Q: The target is a DUF3859 domain-containing protein from Pseudomonadota: MQPLQRFALEKHRGPYEQWPMRTRVIVDGVLHPTLAIPGYELLRQYQTDLGFVLITNYDCPFEEAVSITLVAPDLSRAISTGTVGAAYYTFWLDDVEWIDANHFRLTCEDAAGDWLVTLRARHIPVLSPAVFIKRRVAPPTQPAA

The starting minibinder is: MKKLTRKEIKEIMRELFKKHRDEFKELIKKLVKESGNKFDENFRRKFYRVLYSKLEEIFEKLQ

The predicted pose of the binder on its target:
């Protein structure tokens, strides 16, 4: 994979509470005619052999999630989106570390452990998604007695 | 006089929410109960989105 600066998100107008959940994508400075992805802030973007990985959040200080969207190489559609989030919590993206061409680990501020994200070339929507996320929690640190 | 940036406003709100998370949770549950609406994911998200939007407006006016 390679980090990119090719993508941006269209700015929503009006009050935040009225924004649709998906945002149209700007590619090389040009608004794409149909491509839209979940989220409001583009945090990371990568080129992979399976397409483009775009990592976004919703820019809300009271409850935050991180969405990972795999976009087809021809930019025709969002193939799959996985989301790191939980009710009443803010998961603020901290780090993205690629393990190999199809796997990266993701960490969030103030959250124990990490998430392993797997990109799958062969996928079945719903049953076997192209973006698969598994939470990995480090053992708790034992307090001194 | 310098206005607070959007980033600075977000950090203030983040810290306030972290300090009072349980109080906000109980407030949302009470509001849902009093309104007769079923507590669900959409109401919670809408509440937080509206809260953020209105507080951002208030902070901008106070500058």
């Amino acid at each position: 994979m390679q980090p990119l600066q090719r993508f941006a998100l269209e700015k929503h107008r009006g009050p935040y509470e009225q924004w649709p959940m998906r945002t149209r994508v700007i590619v090389d400075g040009v608004l794409h005619p149909t491509l839209a992805i979940p989220g409001y802030e583009l945090l990371r973007q990568y080129q992979t052999d399976l397409g483009f990985v775009l990592i976004t959040n919703y820019d809300c200080p009271f409850e935050e999630a991180v969405s990972i969207t795999l976009v087809a190489p021809d930019l025709s559609r969002a193939i799959s989106t996985g989301t790191v989030g939980a009710a009443y919590y803010t998961f603020w993206l901290d780090d993205v570390e690629w393990i190999d061409a199809n796997h990266f680990r993701l960490t969030c501020e103030d959250a124990a452990g990490d998430w392993l994200v797997t990109l799958r070339a062969r996928h079945i929507p719903v049953l076997s998604p192209a973006v698969f996320i598994k939470r990995r929690v480090a053992p708790p640190t034992q307090p001194a007695a | 006089m310098k206005k607070l940036t959007r980033k600075e406003i977000k950090e203030i709100m983040r810290e306030l929410f972290k300090k009072h998370r349980d109080e906000f949770k109980e407030l949302i549950k009470k509001l849902v109960k009093e309104s007769g609406n079923k507590f669900d994911e959409n109401f919670r998200r809408k509440f937080y989105r509206v809260l953020y939007s209105k507080l951002e407006e208030i902070f901008e006016k106070l500058q």

How does it sit on the target?

A: Its two helices have no reliable placement there. All structures and binding changes discussed here come from computation, not from measurement.

Q: What does R14M+S53Y do to the binder?

A: Predicted affinity decreases. The first helix loses a positive charge and the second gains a bulky ring, but with neither design reliably placed, contacts cannot explain the result.

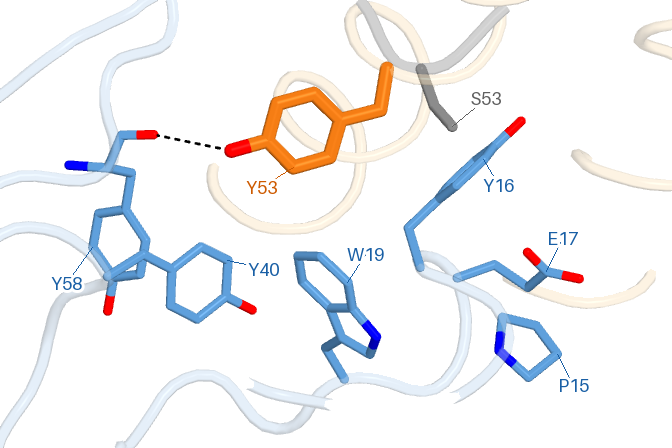
S53Y beside target Tyr16, Glu17 and Trp19, with the old side chain gray, the new one orange and target residues blue. The close-ups each come from a single predicted structure, whose polar contacts are dashed; a bond that most other predictions lack is treated as absent in the text.

Q: What about R21L+Y48I?

A: This mutant is disfavored by the calculation. Aliphatic side chains replace a charge in the first helix and a ring in the second. Its position stays uncertain, so no particular contact can be blamed.

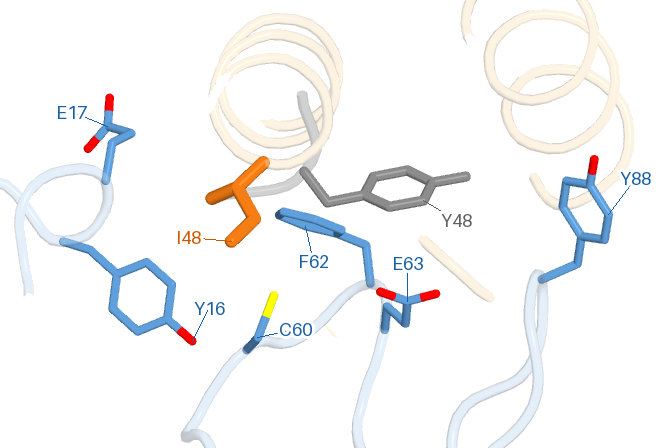
Y48I with target Phe62, Glu63 and Tyr88.

Q: And F39L+L51F?

A: Predicted affinity is essentially unchanged. The loop gives up a ring and the second helix gains one, still without a defined binding mode. The starting design remains the parent sequence, on which new swaps are made.

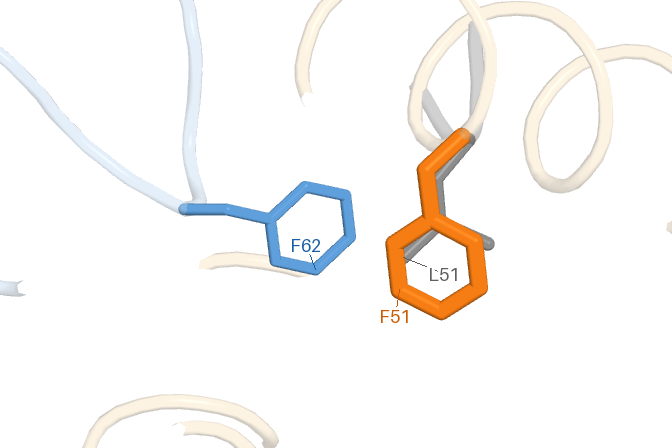
L51F beside target Phe62.

Q: How does K29E+S53T fare?

A: The modelled interaction gets much stronger, and this becomes the parent sequence. The binder now has a defined position. Thr53, in its second helix, rests against target Glu17 and hydrogen-bonds to that residue's backbone, while Glu29, in its first, grazes target Tyr88. Threonine's extra methyl may help the fit, but the charge reversal could also contribute.

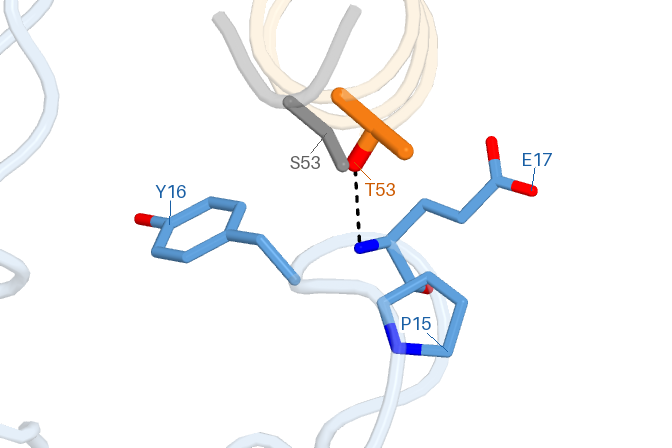
S53T with target Pro15, Tyr16 and Glu17.

Q: What happens with R44M+Y48M?

A: The pair is computed to be unfavorable. Binder Arg44 forms a salt bridge with target Glu63 and lies against Ala87 and Tyr88 there, whereas Met44 finds no lasting partner. Binder Met48 keeps the tyrosine's contact with target Phe62 but loses Glu63. Methionine probably suits this acidic spot less well than the polar groups it replaces.

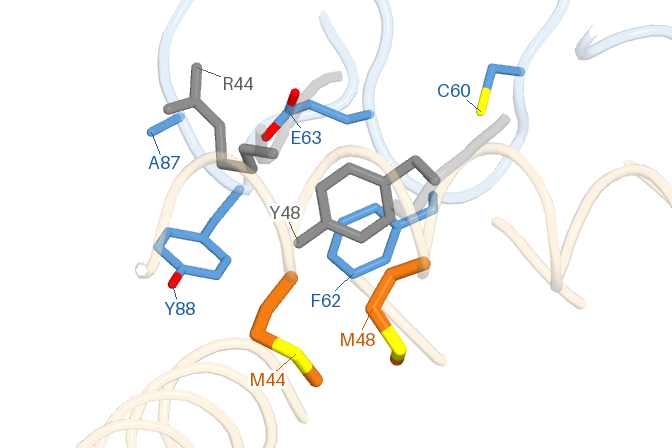
R44M+Y48M with target Phe62, Glu63, Ala87 and Tyr88.

Q: What about F17Q+R45F?

A: Predicted affinity increases, and both swaps carry forward. In the first helix, Phe17 touches target Phe62, Glu63 and Tyr88. Gln17 hydrogen-bonds to the target backbone at Phe62 and Tyr88, which a phenyl ring cannot do. In the second helix, Phe45 keeps arginine's contact with target Met21 and adds Tyr58. Either swap could supply the gain, which comes even though binder Thr53 loses its bond to the target backbone.

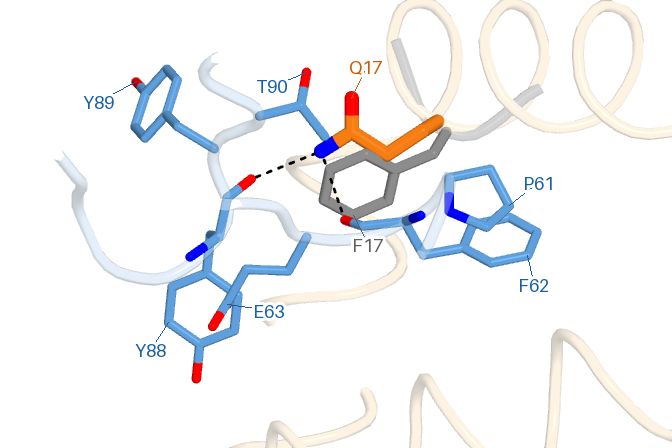
F17Q among target Phe62, Glu63, Tyr88 and Thr90.

Q: And I28V+R49Q?

A: This mutant is inferior by the score. Binder Val28 still meets target Tyr88. Binder Gln49 keeps arginine's hydrogen bonds to target Tyr16, Trp19 and Tyr40, but no longer lies against Tyr40. Both side chains are shorter, so looser packing is plausible, though their effects are not separated.

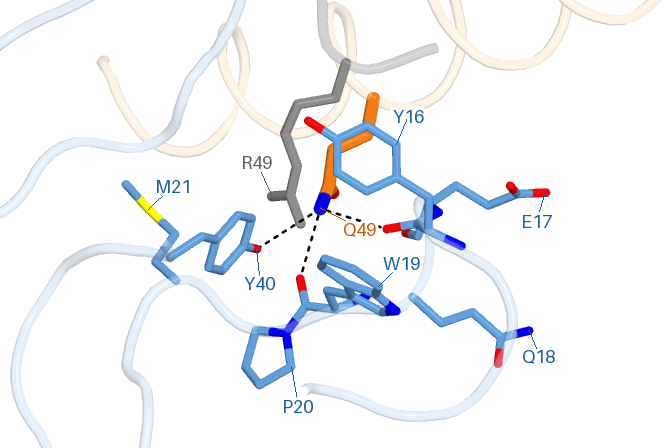
R49Q with target Tyr16, Glu17, Trp19 and Tyr40.

Q: What does R44E+Y52D do?

A: The modelled interaction gets weaker. Binder Glu44 puts a negative charge beside target Glu63, where arginine makes a salt bridge. Binder Asp52 retains target Tyr16 and Pro61 but loses the tyrosine's reach to Cys60 and Phe62. Repulsion and lost ring packing are both likely costs.

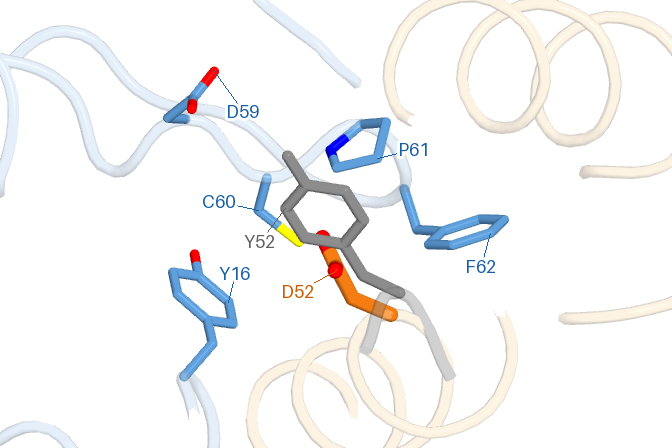
Y52D with target Tyr16, Cys60, Pro61 and Phe62.

Q: How about L16S+R44W?

A: Predicted affinity decreases sharply, and the binder can no longer be placed with confidence. Its Leu16 only brushes target Phe62, so serine might instead disturb the binder's own packing. Its Trp44 is bulky and cannot replace arginine's salt bridge to target Glu63.

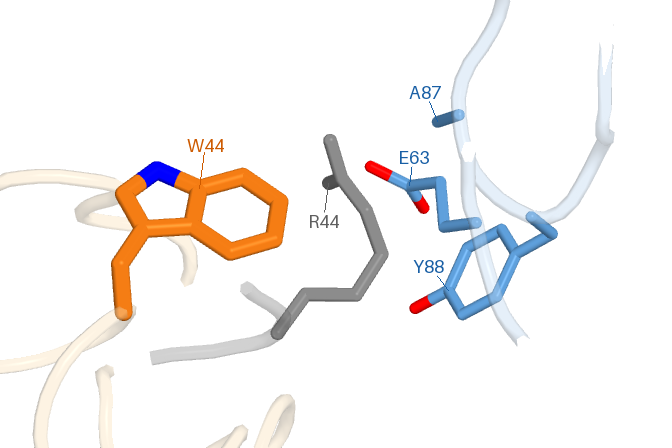
R44W laid onto the parent sequence's pose, beside target Glu63, Ala87 and Tyr88.

Q: What comes of K10S+R14K?

A: It is strongly disfavored by the calculation. In the first helix, Ser10 loses lysine's salt bridge to target Asp59 and only skims Pro61. Binder Lys14 still contacts target Pro61 and Trp92, as arginine does. The missing charge pair is a plausible cause, though binder Arg49 also loses a hydrogen bond to the backbone of target Tyr16.

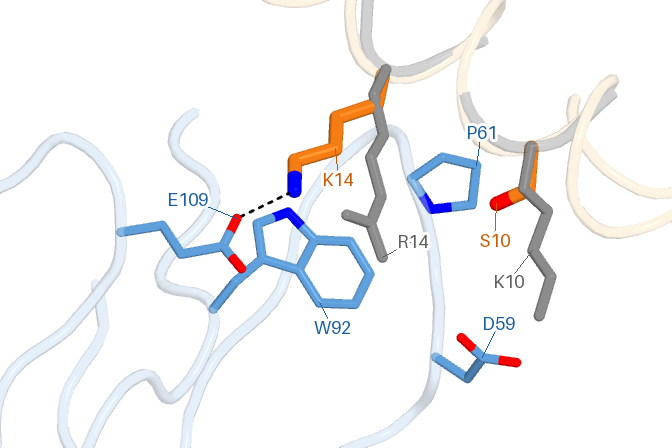
K10S+R14K with target Asp59, Pro61, Trp92 and Glu109.

Q: And K25A+Y52F?

A: The mutant is far inferior by the score. Binder Ala25 still touches target Tyr88, and binder Phe52 keeps target Tyr16, Pro61 and Phe62 while losing Cys60. Binder Ile28 also parts from target Tyr88. The hydroxyl or the long lysine chain may matter, but these modest shifts do not fully explain so large a drop.

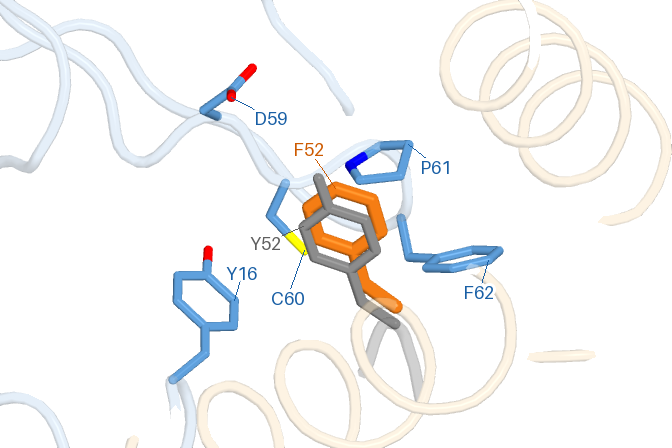
Y52F with target Tyr16, Cys60, Pro61 and Phe62.

Q: What about R14L+R21I?

A: The modelled interaction gets much weaker, and the binder's placement becomes uncertain. In the parent sequence, Arg14 lies against target Pro61 and Trp92, while Arg21 lines target Tyr88 and Tyr89 and hydrogen-bonds to the Tyr88 backbone. Branched hydrocarbons lack arginine's reach, charge and hydrogen-bond donors, any of which may matter here.

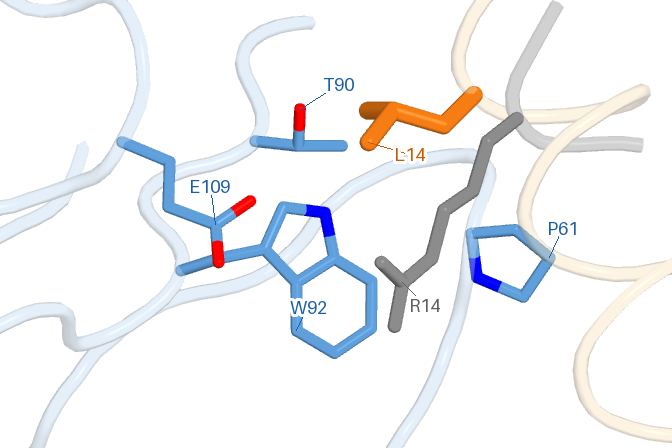
R14L with target Pro61, Thr90, Trp92 and Glu109.

Q: How does K46R+R49Q fare?

A: It is favored by the calculation and becomes the parent sequence. Binder Lys46 has no consistent partner, but Arg46 rests on target Glu17 and hydrogen-bonds to the target backbone at Glu17 and Trp19. Binder Gln49 keeps the bond to target Tyr16 while giving up Trp19 and Tyr40. Since R49Q also appears in a losing mutant, Arg46 is the likelier contributor, although no mutant tests it alone.

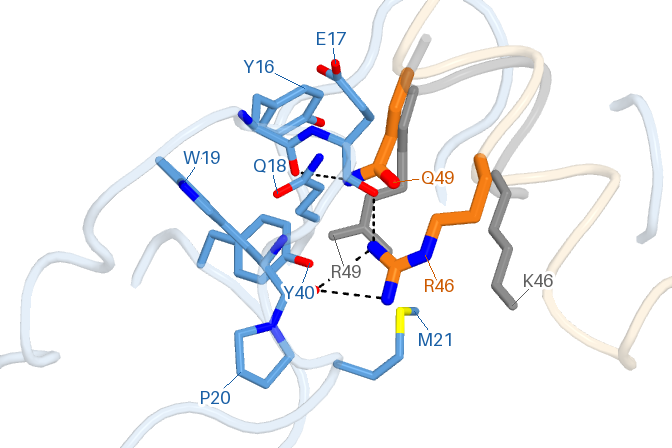
K46R+R49Q with target Tyr16, Glu17, Trp19 and Tyr40.

Q: What does I28V+N42E do?

A: Predicted affinity decreases steeply. Binder Val28 keeps contact with target Tyr88, but Glu42, in the second helix, hardly reaches target Met21, where asparagine sits closely. Binder Arg46 stops resting on target Glu17, and binder Tyr48 leaves target Tyr88. Extra negative charge may be unwelcome near this acidic surface, though I28V could share the blame.

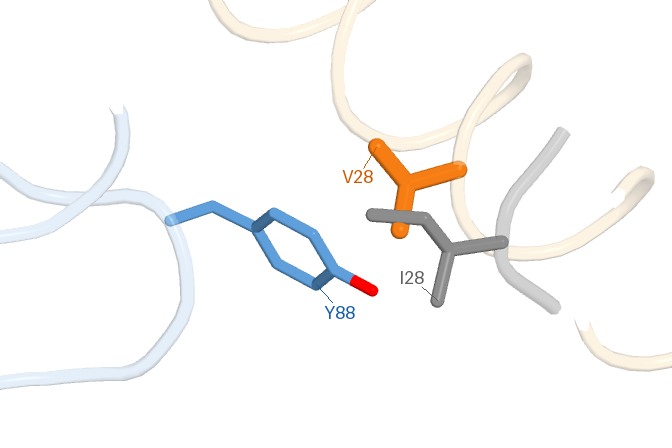
I28V beside target Tyr88.

Q: And M13K+Y48F?

A: This pair is computed to be very unfavorable, and no dependable binding mode remains. In the parent sequence, Met13 covers target Pro61 and Phe62, and Tyr48 meets target Phe62, Glu63 and Tyr88. Lysine would bring charge onto a nonpolar patch, while phenylalanine removes a hydroxyl. Either could be costly.

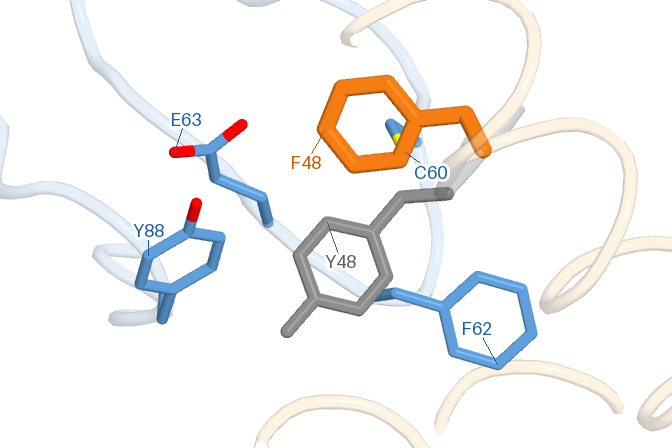
Y48F with target Cys60, Phe62, Glu63 and Tyr88.

Q: What happens with N42E+L55M?

A: The modelled interaction gets far weaker. Binder Met55 touches target Phe62 just as leucine does, while binder Glu42 again makes only marginal contact with target Met21. Binder Arg46 and Tyr48 lose the same contacts as in I28V+N42E. That repetition points toward N42E without proving it responsible.

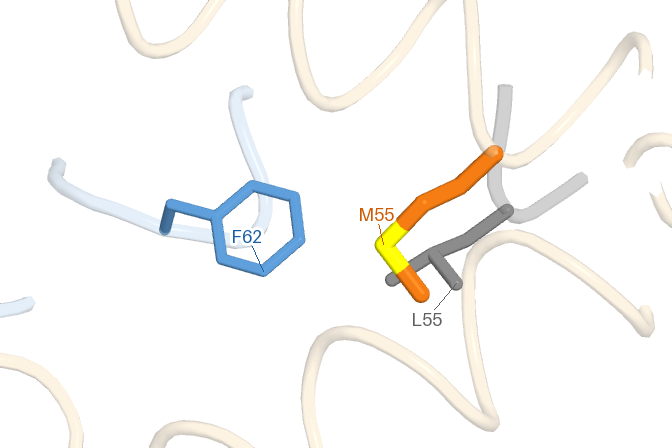
L55M beside target Phe62.

Q: How about L51I+Y52D?

A: The calculation heavily disfavors it. Binder Ile51 preserves leucine's contact with target Phe62, but binder Asp52 keeps only target Tyr16, losing Pro61 and Phe62. A small, charged side chain seems a poor substitute for a ring against this hydrophobic surface.

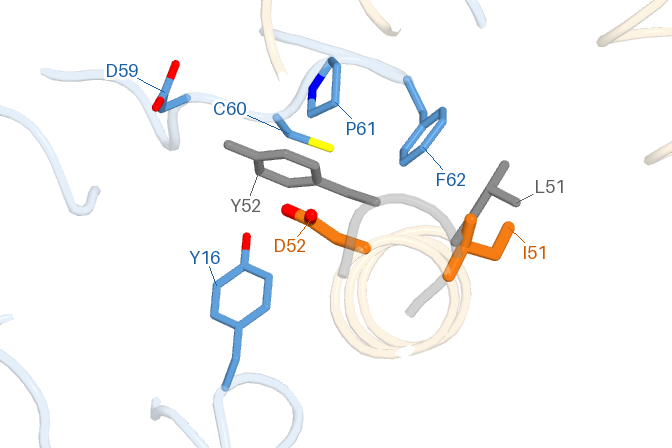
L51I+Y52D with target Tyr16, Pro61 and Phe62.

Q: What comes of K18R+F45I?

A: Predicted affinity decreases greatly. Binder Lys18 forms a salt bridge with target Asp110, which Arg18 scarcely contacts despite having the same charge. Binder Phe45 spans target Met21, Tyr58 and Cys60, whereas Ile45 only grazes target Met21 and Glu63. Shape appears to matter even when charge or hydrophobicity is conserved.

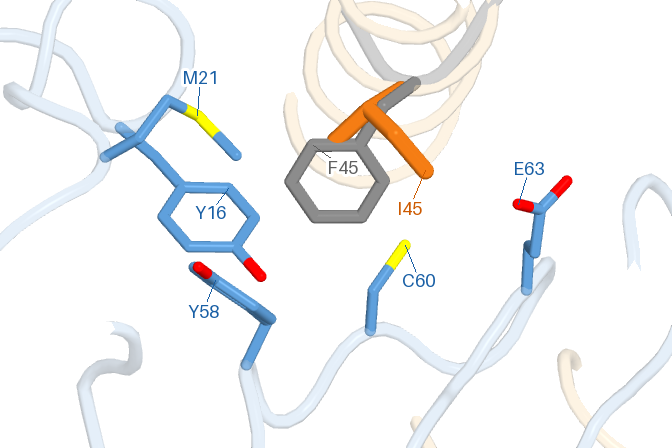
F45I with target Met21, Tyr58, Cys60 and Glu63.

Q: Which design is best overall?

A: The one carrying F17Q+K29E+R45F+K46R+R49Q+S53T. It is far superior to the start by the score, and its predicted interface is confident.

Its sequence is: MKKLTRKEIKEIMRELQKKHRDEFKELIEKLVKESGNKFDENFRFRFYQVLYTKLEEIFEKLQ

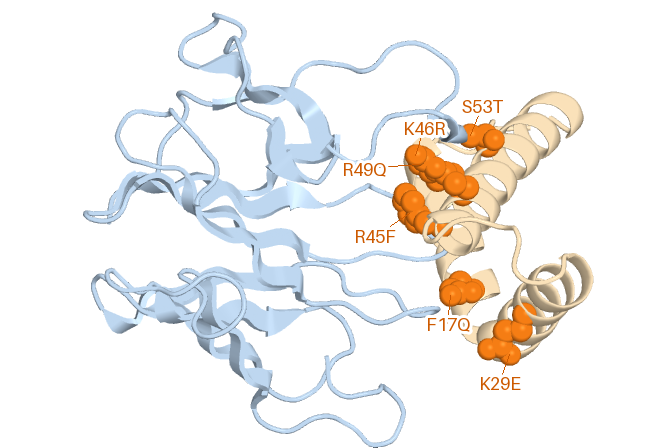
The whole final complex, with the target pale blue, the binder pale orange and side chains that differ from the start as orange spheres.

Q: What does this target want from a binder?

A: The predictions favor nonpolar cover for the target's loop at Pro61 and Phe62, supplied by binder Met13, Phe24, Tyr48, Leu51, Tyr52 and Leu55. They also favor a ring at binder position 45, across target Met21 and Tyr58. Binder Arg21, Lys25 and Ile28 help enclose target Tyr88.

Around this core, the favored design hydrogen-bonds to the target backbone: binder Gln17 and Arg21 reach it in the Phe62 and Tyr88 loops, and binder Arg46 and Gln49 along the stretch from Tyr16 to Trp19. Positive side chains meet the acidic rim, with binder Lys10, Arg14, Lys18 and Arg44 pairing with target Asp59, Glu109, Asp110 and Glu63, respectively.

Because the swaps come in pairs, preferences at single positions are inferences. With that caution, the predictions argue against acids at binder positions 42, 44 and 52, charge at 13, hydrophobic replacements for the arginines at 14, 21 and 44, and trimming the aromatic side chains at 45, 48 and 52.